Sequence changes in a minibinder against the chemotaxis protein CheX

The target is the bacterial chemotaxis protein CheX.

Target sequence: MQVNSEQAILESASRVFETSAFLSVAPLHGNEELADPDQSATMTFRGAAAGRVSLRVSSEMLDMIANNLLEPSEDPNEQAQRRGDVLKEMLNMLCGNLLTEFFGAEPVFDLSPPELLGNDELPPPSSQDMHRLLMNVEDTLAEVLFEVQERTNC

Starting binder sequence: MRVSVDVAGVRFSFDARNDFEARLVRGHGARLEEYARSPERREREREARERFSAFQDLLERRR

The two are predicted to dock like this:
Amino acid sequence: MQVNSEQAILESASRVFETSAFLSVAPLHGNEELADPDQSATMTFRGAAAGRVSLRVSSEMLDMIANNLLEPSEDPNEQAQRRGDVLKEMLNMLCGNLLTEFFGAEPVFDLSPPELLGNDELPPPSSQDMHRLLMNVEDTLAEVLFEVQERTNC
Amino acid sequence: MRVSVDVAGVRFSFDARNDFEARLVRGHGARLEEYARSPERREREREARERFSAFQDLLERRR
Repeated sequence: MQVNSEQAILESASRVFETSAFLSVAPLHGNEELADPDQSATMTFRGAAAGRVSLRVSSEMLDMIANNLLEPSEDPNEQAQRRGDVLKEMLNMLCGNLLTEFFGAEPVFDLSPPELLGNDELPPPSSQDMHRLLMNVEDTLAEVLFEVQERTNC
Repeated sequence: MRVSVDVAGVRFSFDARNDFEARLVRGHGARLEEYARSPERREREREARERFSAFQDLLERRR
């Protein structure tokens, strides 16, 4: 059985936000005034295929996750550190979930640790096998780039 | 680092990569434990256990 739809991949990504952080994901209508992404992270996978998963989200979304799961903090430096740590953890879960949805559970992958990026440091995707997922997460925009760069041929 | 979290009468164990992940796991469990104490306790307890198990599966996927 072949998993084939952009819809199934999108639902898999949405489930990560809902399950891990108690966030609601709503349909994207195209003319919403959503907080733009201002935080980015990326990680790579290698094995049965090679590629990259990147996540762009707003600081507002990361603060909501921290508020949902952690004790309150009044220290602005700690709040900034939390955003980075939350983003990395979200990307870890997202990468594993998307790889399972796209390739099934049997193939083996080595995953890089997530890396935080500056605003303009996300490399442009190659054009071959790239999926761009946009989600409305609690009235903020979340963008996932899932790119397969090489596959083991069968 | 080994973390244990009680959710609705079930103990879950998880090997956290670092202190931050341990804090997230404990916070997630605490929120579901609070949910399980509400009215309709038996149904909510079952749901809380299932949701935490799903969260743990998500954390452990492809580790």

All structures and effects on binding described here come from computation, and none has been measured at the bench.

(1) The changes E21H and F55V, made together in the starting design, decrease predicted affinity. In that design, Glu21 of the binder's first helix lies against the target's Glu89 despite their shared negative charge, and Phe55 of the second helix rests on the target's Ser20. Histidine removes the like-charge pairing, while valine is much shorter than phenylalanine and may not reach the serine. The mutant cannot be placed reliably on the target, so its contacts are unknown and either change could be responsible. The starting design remains the incumbent, the best design so far.

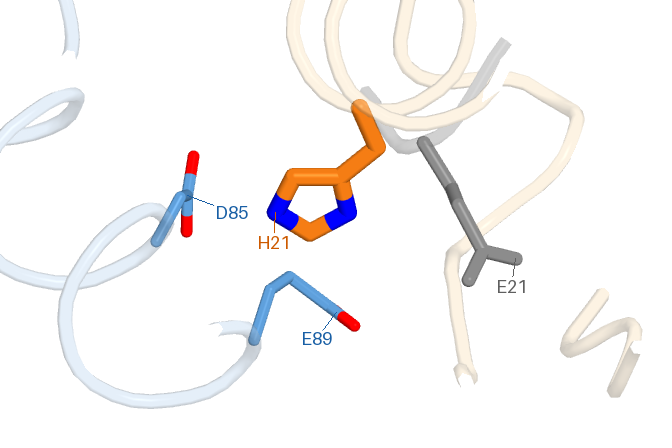
The E21H change near the target's Asp85 and Glu89, with the old side chain in gray, the new one in orange and target residues in blue. These views use one predicted model apiece and draw its polar contacts as dashes; the description keeps to bonds found in a majority of the models.

(2) With G27Y and L59Y, predicted affinity decreases sharply. The binder's Gly27, in the first helix, only grazes the target's Leu69, and Leu59, in the second, makes a hydrophobic contact with the target's Met93. Both become large aromatic residues, and no dependable arrangement of the complex emerges. Crowding is a plausible cause, particularly where a ring replaces a residue with no side chain, but the pair does not show which site is sensitive.

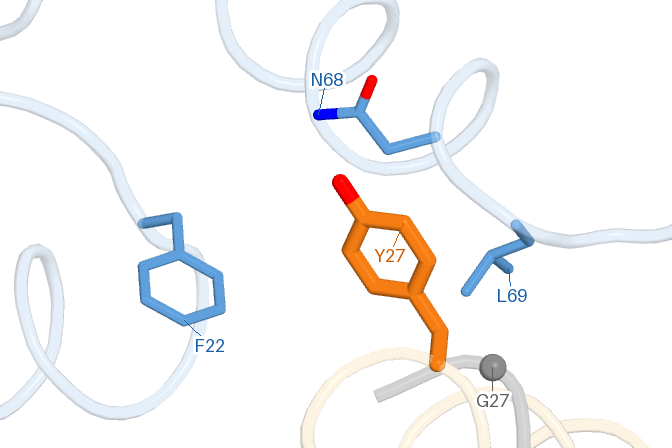
The G27Y change beside the target's Phe22, Asn68 and Leu69.

(3) Pairing G27N with H28R also brings a large decrease in predicted affinity. The incumbent's His28 hydrogen-bonds to the backbone of the target's Thr19 and fits against its Ser20, Phe22 and Leu69. A compact ring with polar nitrogens suits such a site, and a long, flexible arginine may be unable to fill both roles. Asparagine meanwhile adds bulk at position 27. The mutant's binding geometry is uncertain, and the two effects cannot be separated.

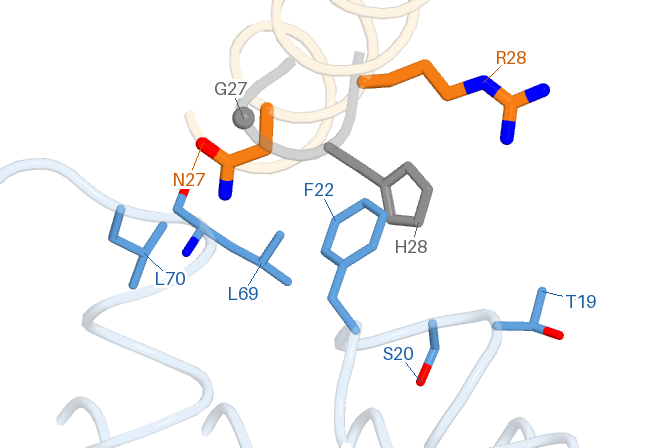
H28R and G27N superimposed on the incumbent's pose, with the target's Thr19, Ser20, Phe22, Leu69 and Leu70.

(4) The single change L58I increases predicted affinity. Leu58, in the binder's second helix, sits against the target's Val16, Thr19, Met93 and Asn97. Isoleucine keeps all of these neighbors, and its backbone now forms a hydrogen bond to Asn97, although the binder's Arg61 loses touch with the target's Gly96. The isomers are equal in size and differ in where they branch, so the gain probably reflects shape: isoleucine may seat this end of the helix slightly differently on a largely nonpolar patch. This mutant becomes the incumbent, and Ile58 is carried forward.

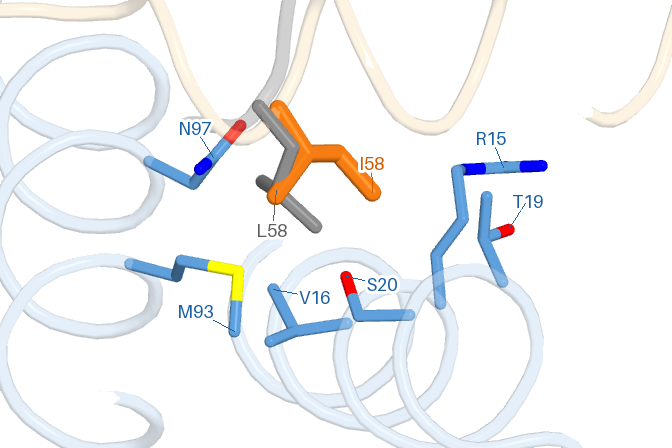
The L58I change among the target's Arg15, Val16, Thr19, Ser20, Met93 and Asn97.

(5) When E21D is combined with I58L, predicted affinity decreases steeply. Restoring leucine presumably gives up the backbone hydrogen bond to the target's Asn97, while aspartate keeps the negative charge near the target's Glu89 on a shorter side chain. No trustworthy pose is found. Because the starting design tolerates Leu58, and this mutant differs from it only at position 21, suspicion falls on the aspartate, which has less reach than glutamate and is less favorable in a helix.

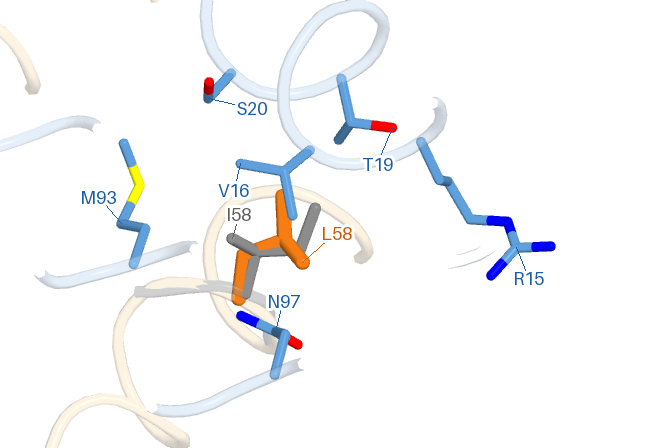
The I58L change with the target's Arg15, Val16, Thr19, Ser20, Met93 and Asn97.

(6) F55Y together with R62F produces a marked decrease in predicted affinity. Arg62, in the binder's C-terminal tail, lies along the target's Gly96, Leu99 and Phe109, and hydrogen-bonds to its Thr100 and to the backbone of Gly104 and Pro107. A phenyl ring cannot make those bonds and is less able to bend along the surface. Tyrosine at position 55 adds a hydroxyl to the ring that meets the target's Ser20. Either could disturb the fit, and the model does not settle on a complex that would distinguish them.

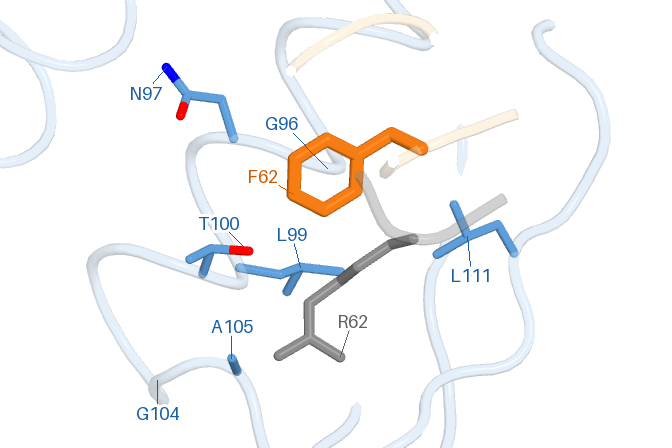
The R62F change near the target's Gly96, Asn97, Leu99, Thr100, Gly104 and Leu111.

(7) The mutant carrying R17Y and I58H shows a large decrease in predicted affinity. Arg17, in a binder loop, makes only glancing contact with the target's Glu89 and Asn92, and tyrosine removes its positive charge from the vicinity of that acid. Histidine puts a flat, polar ring where Ile58 meets the target's Val16 and Met93. That looks like a poor chemical match, but it remains an inference, since both sites change and the mutant's position on CheX is unresolved.

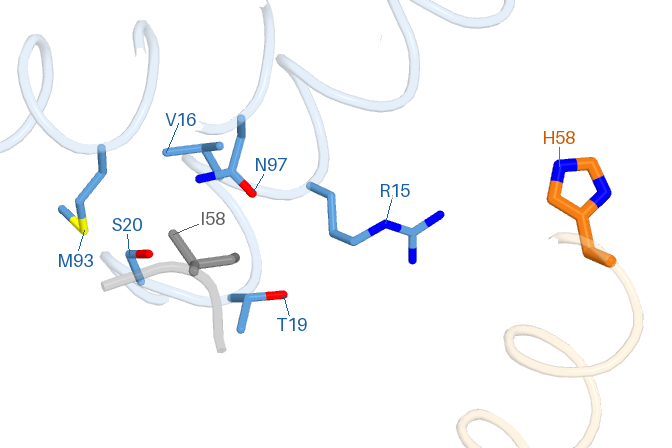
The I58H change overlaid on the incumbent's pose, with the target's Val16, Thr19, Met93 and Asn97.

(8) Predicted affinity decreases greatly with F55L and I58A. These binder positions lie about a turn apart on the second helix, where Phe55 covers the target's Ser20 and Ile58 covers the adjoining surface around Val16, Thr19 and Met93. Both replacements are nonpolar but smaller, alanine especially so. The lack of a well-defined complex is consistent with too little side chain remaining to fill this region.

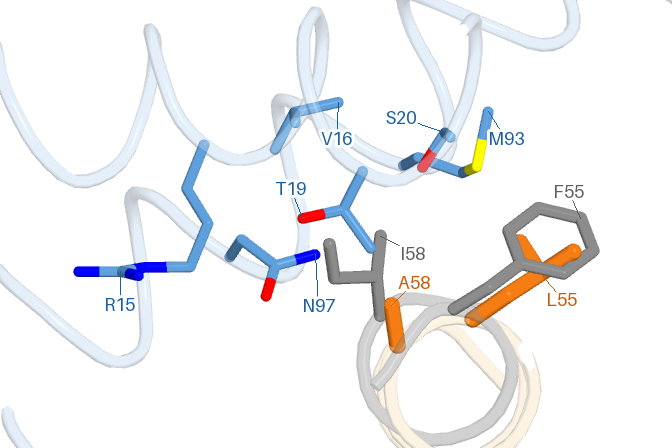
I58A and F55L mapped onto the incumbent's pose, near the target's Val16, Thr19, Ser20, Met93 and Asn97.

(9) F20Y and L24R jointly cause a strong decrease in predicted affinity. On the binder's first helix, Phe20 contacts the target's Leu70, Asp85 and Val86, and Leu24 contacts its Leu69, Leu70 and Glu89. The patch thus combines hydrophobic residues with acidic ones. Arginine might in principle pair with Glu89, but it would also bring a charge against the leucines, and tyrosine adds a hydroxyl that needs a partner. The mutant docks in no convincing way, which suggests that at least one of these positions needs to stay nonpolar.

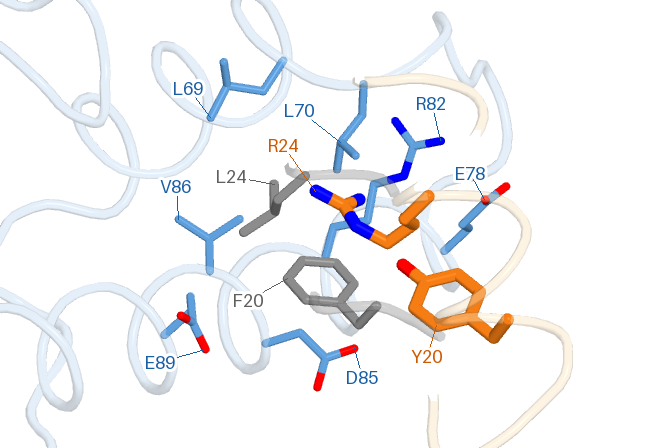
L24R and F20Y superimposed on the incumbent's pose, with the target's Leu69, Leu70, Asp85, Val86 and Glu89.

(10) For R31D with I58A, the decrease in predicted affinity is again large. The binder's Arg31 extends from the first helix across the target's Phe22 and Asn68 and hydrogen-bonds to the latter. Aspartate reverses the charge and is probably too short to do the same. The modelled placement is unreliable, and because I58A also appears in mutant 8, the alanine could account for both results. The separate value of Arg31 is therefore not established.

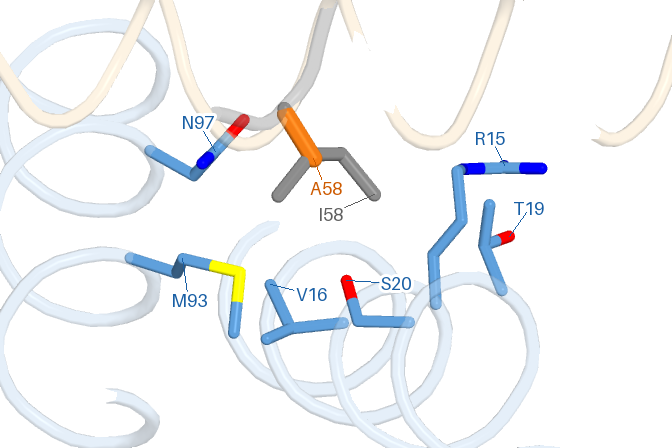
The I58A change shown on the incumbent's pose, among the target's Val16, Thr19, Ser20, Met93 and Asn97.

(11) Introducing A54G and R62F decreases predicted affinity substantially. The binder's Ala54 scarcely reaches the target's Thr19, so little direct contact is at stake, but glycine can loosen the helix that carries Phe55 and Ile58. Phenylalanine again removes the side-chain hydrogen bonds of Arg62. As in mutant 6, no clear binding mode results. The shared R62F is a reasonable suspect, although it is not tested alone.

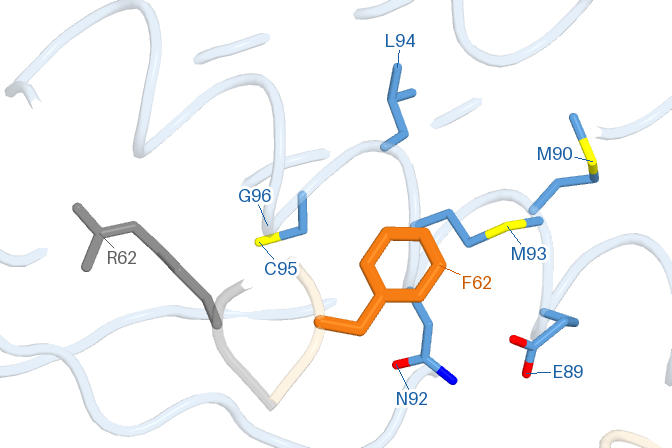
The R62F change overlaid on the incumbent's pose, with the target's Glu89, Asn92, Met93 and Gly96.

(12) On its own, E21R leads to a large decrease in predicted affinity. Charge alone would suggest the opposite, since the binder's Glu21 sits against the target's Glu89 and arginine could form a salt bridge there. Instead the model can no longer position the binder with any certainty. The contacts do not explain this. Glutamate may help maintain the binder's local structure, an idea that also fits the histidine and aspartate mutants.

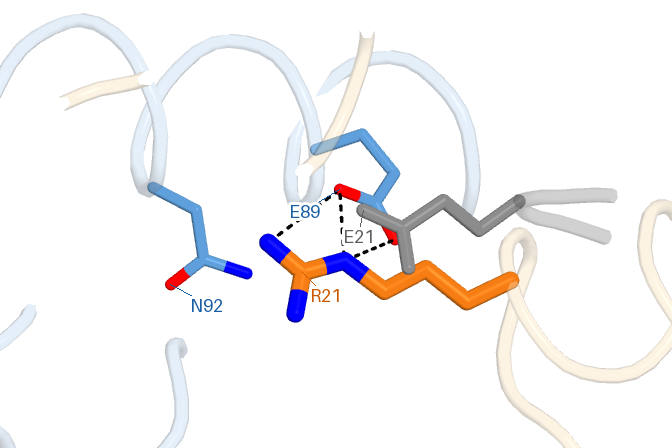
The E21R change beside the target's Glu89 and Asn92.

(13) The combination of R51I and R62M increases predicted affinity. Arg51, in the binder's second helix, rests on the target's Phe22, whereas isoleucine only brushes Phe22 and Thr19. Met62 gives up the hydrogen bonds of arginine but keeps contact with the target's Gly96, Leu99 and Phe109 and now packs against Thr100. Elsewhere, the binder's Arg17 settles against the target's Asn92.

Those hydrogen bonds are evidently dispensable in this mutant. Methionine is long, flexible and uncharged, so it may follow the hydrophobic surface in a way that the rigid ring of phenylalanine cannot. Neither change is isolated, however, and both pass into the new incumbent.

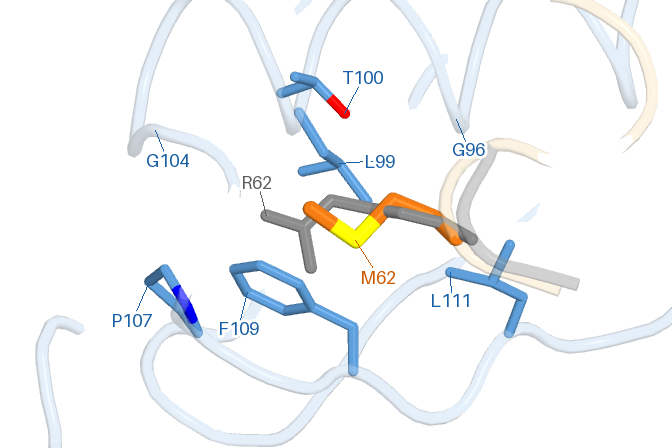
The R62M change among the target's Gly96, Leu99, Thr100, Gly104, Pro107, Phe109 and Leu111.

(14) A pronounced decrease in predicted affinity follows from L24W and L59Q. Tryptophan is hydrophobic but far bulkier than the binder's Leu24, and may not fit against the target's Leu69, Leu70 and Glu89. Glutamine replaces Leu59 with a polar amide next to the target's Met93. The complex is too uncertain to reveal new contacts. Taken with mutants 2 and 9, the result suggests that a medium-sized aliphatic residue suits both sites, though each is only ever altered alongside another.

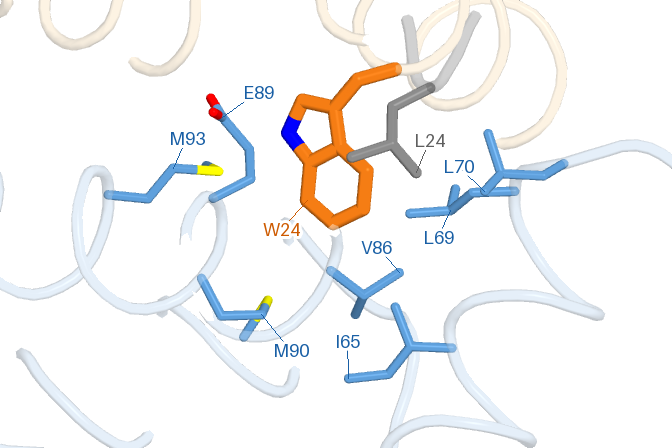
The L24W change near the target's Ile65, Leu69, Leu70, Val86, Glu89 and Met93.

(15) With N18D and E45Q, predicted affinity increases. Neither binder position, 18 in a loop or 45 in the second helix, has a persistent contact with the target before or after. The differences appear elsewhere: the binder's Arg61 regains contact with the target's Gly96, its Arg63 forms a salt bridge with the target's Glu89, and its Arg23 loses one with the target's Glu71. The changes move a negative charge without altering the net charge, and any benefit is presumably indirect. For example, aspartate just ahead of a helix can stabilize its first turn. Both changes are kept, and this mutant is now the incumbent.

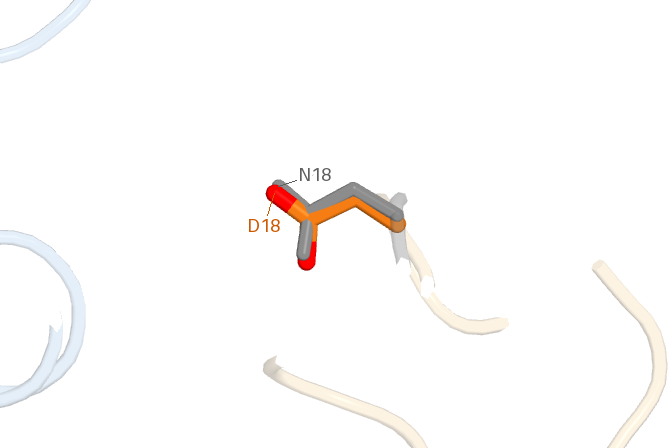
The N18D change, with no target residue near enough to be drawn.

(16) R17Q paired with E21I decreases predicted affinity by a wide margin. In the incumbent, the binder's Arg17 forms a salt bridge with the target's Glu89 and lies against its Asn92. Neutral glutamine cannot keep that ion pair. Isoleucine removes the like charge at position 21, but no credible pose is obtained. Loss of the salt bridge is one possible cause, and the sensitivity already seen at Glu21 is another.

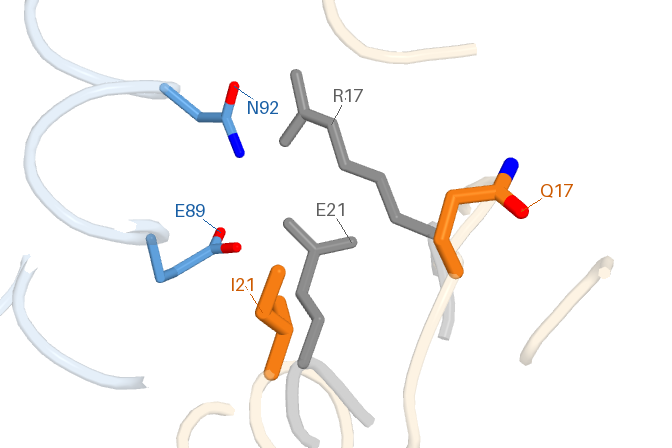
R17Q and E21I superimposed on the incumbent's pose, with the target's Glu89 and Asn92.

(17) Applied alone to the present incumbent, E21R once more gives a large decrease in predicted affinity, and the binder's placement is again undetermined. The target's Glu89 is by now paired with the binder's Arg17 and Arg63, so a further positive charge may have little to offer. That cannot be the whole explanation, because arginine does just as poorly in mutant 12, before these bridges appear. The preference for Glu21 holds in both backgrounds, with no evident cause among the contacts.

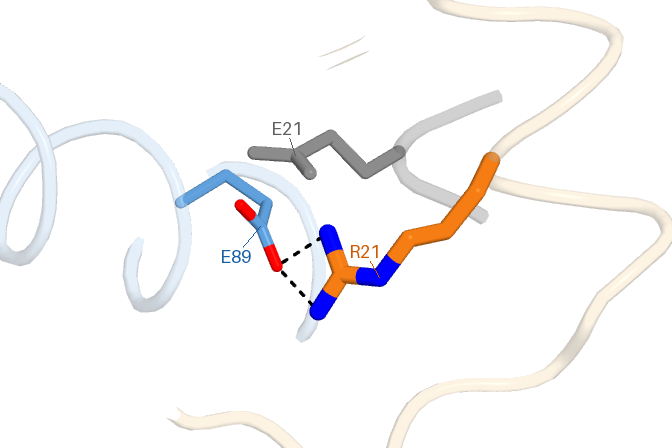
The E21R change next to the target's Glu89.

(18) S53A leaves predicted affinity essentially unchanged. Position 53 lies in the binder's second helix and makes no lasting contact with the target as either serine or alanine. Alanine generally favors helix formation, but any such effect is too small to show here. The incumbent stands, with Ser53 retained.

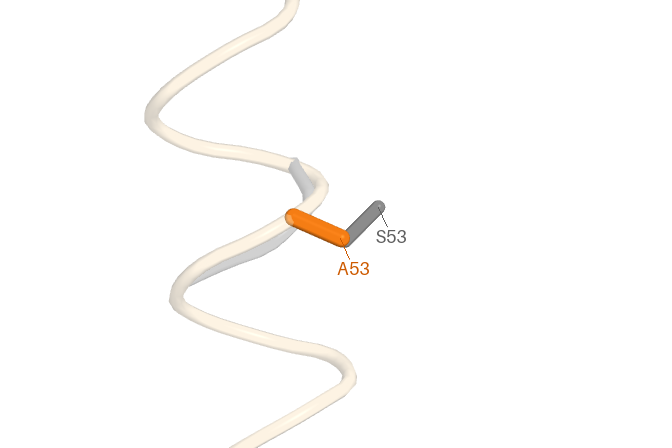
The S53A change, with no target residue within drawing range.

The best design overall is mutant 15, which carries N18D, E45Q, R51I, L58I and R62M. Its predicted affinity is far higher than that of the starting design, and its interface is modelled with confidence.

Final binder sequence: MRVSVDVAGVRFSFDARDDFEARLVRGHGARLEEYARSPERRERQREAREIFSAFQDILERMR

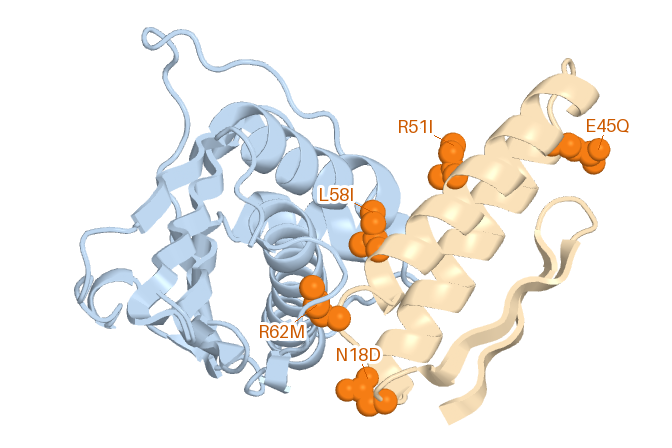
The whole final complex, with the target in pale blue, the binder in pale orange and the side chains that differ from the start as orange spheres.

Against CheX, the predictions favor closely fitted nonpolar side chains on both binder helices. On the first, Phe20 and Leu24 cover the target's Leu69, Leu70 and Val86, and the compact His28 bonds to the backbone of its Thr19. The long Arg31 reaches the target's Asn68 and, with Leu32, lies against Phe22. On the second helix, Phe55 meets the target's Ser20, Leu59 meets Met93, and position 58 spans Val16, Thr19, Met93 and Asn97. The preference for isoleucine over leucine there is the only gain traced to a single change.

In the tail, the favored design has Arg61 against the target's Gly96, Asn97 and Thr100, and a flexible methionine at position 62 against Leu99 and Phe109. Its Arg17 and Arg63 supply positive partners for the target's Glu89, yet the predictions clearly favor keeping the nearby Glu21 over swapping it for arginine, and no other replacement tried there appears in an improved mutant.

The predictions disfavor added bulk at binder positions 24 and 27, small or polar residues at 58, departures from Phe55 and Leu59, and phenylalanine at 62. Since these cautions come from paired changes, they are less certain than the predicted preferences for Ile58 and Glu21.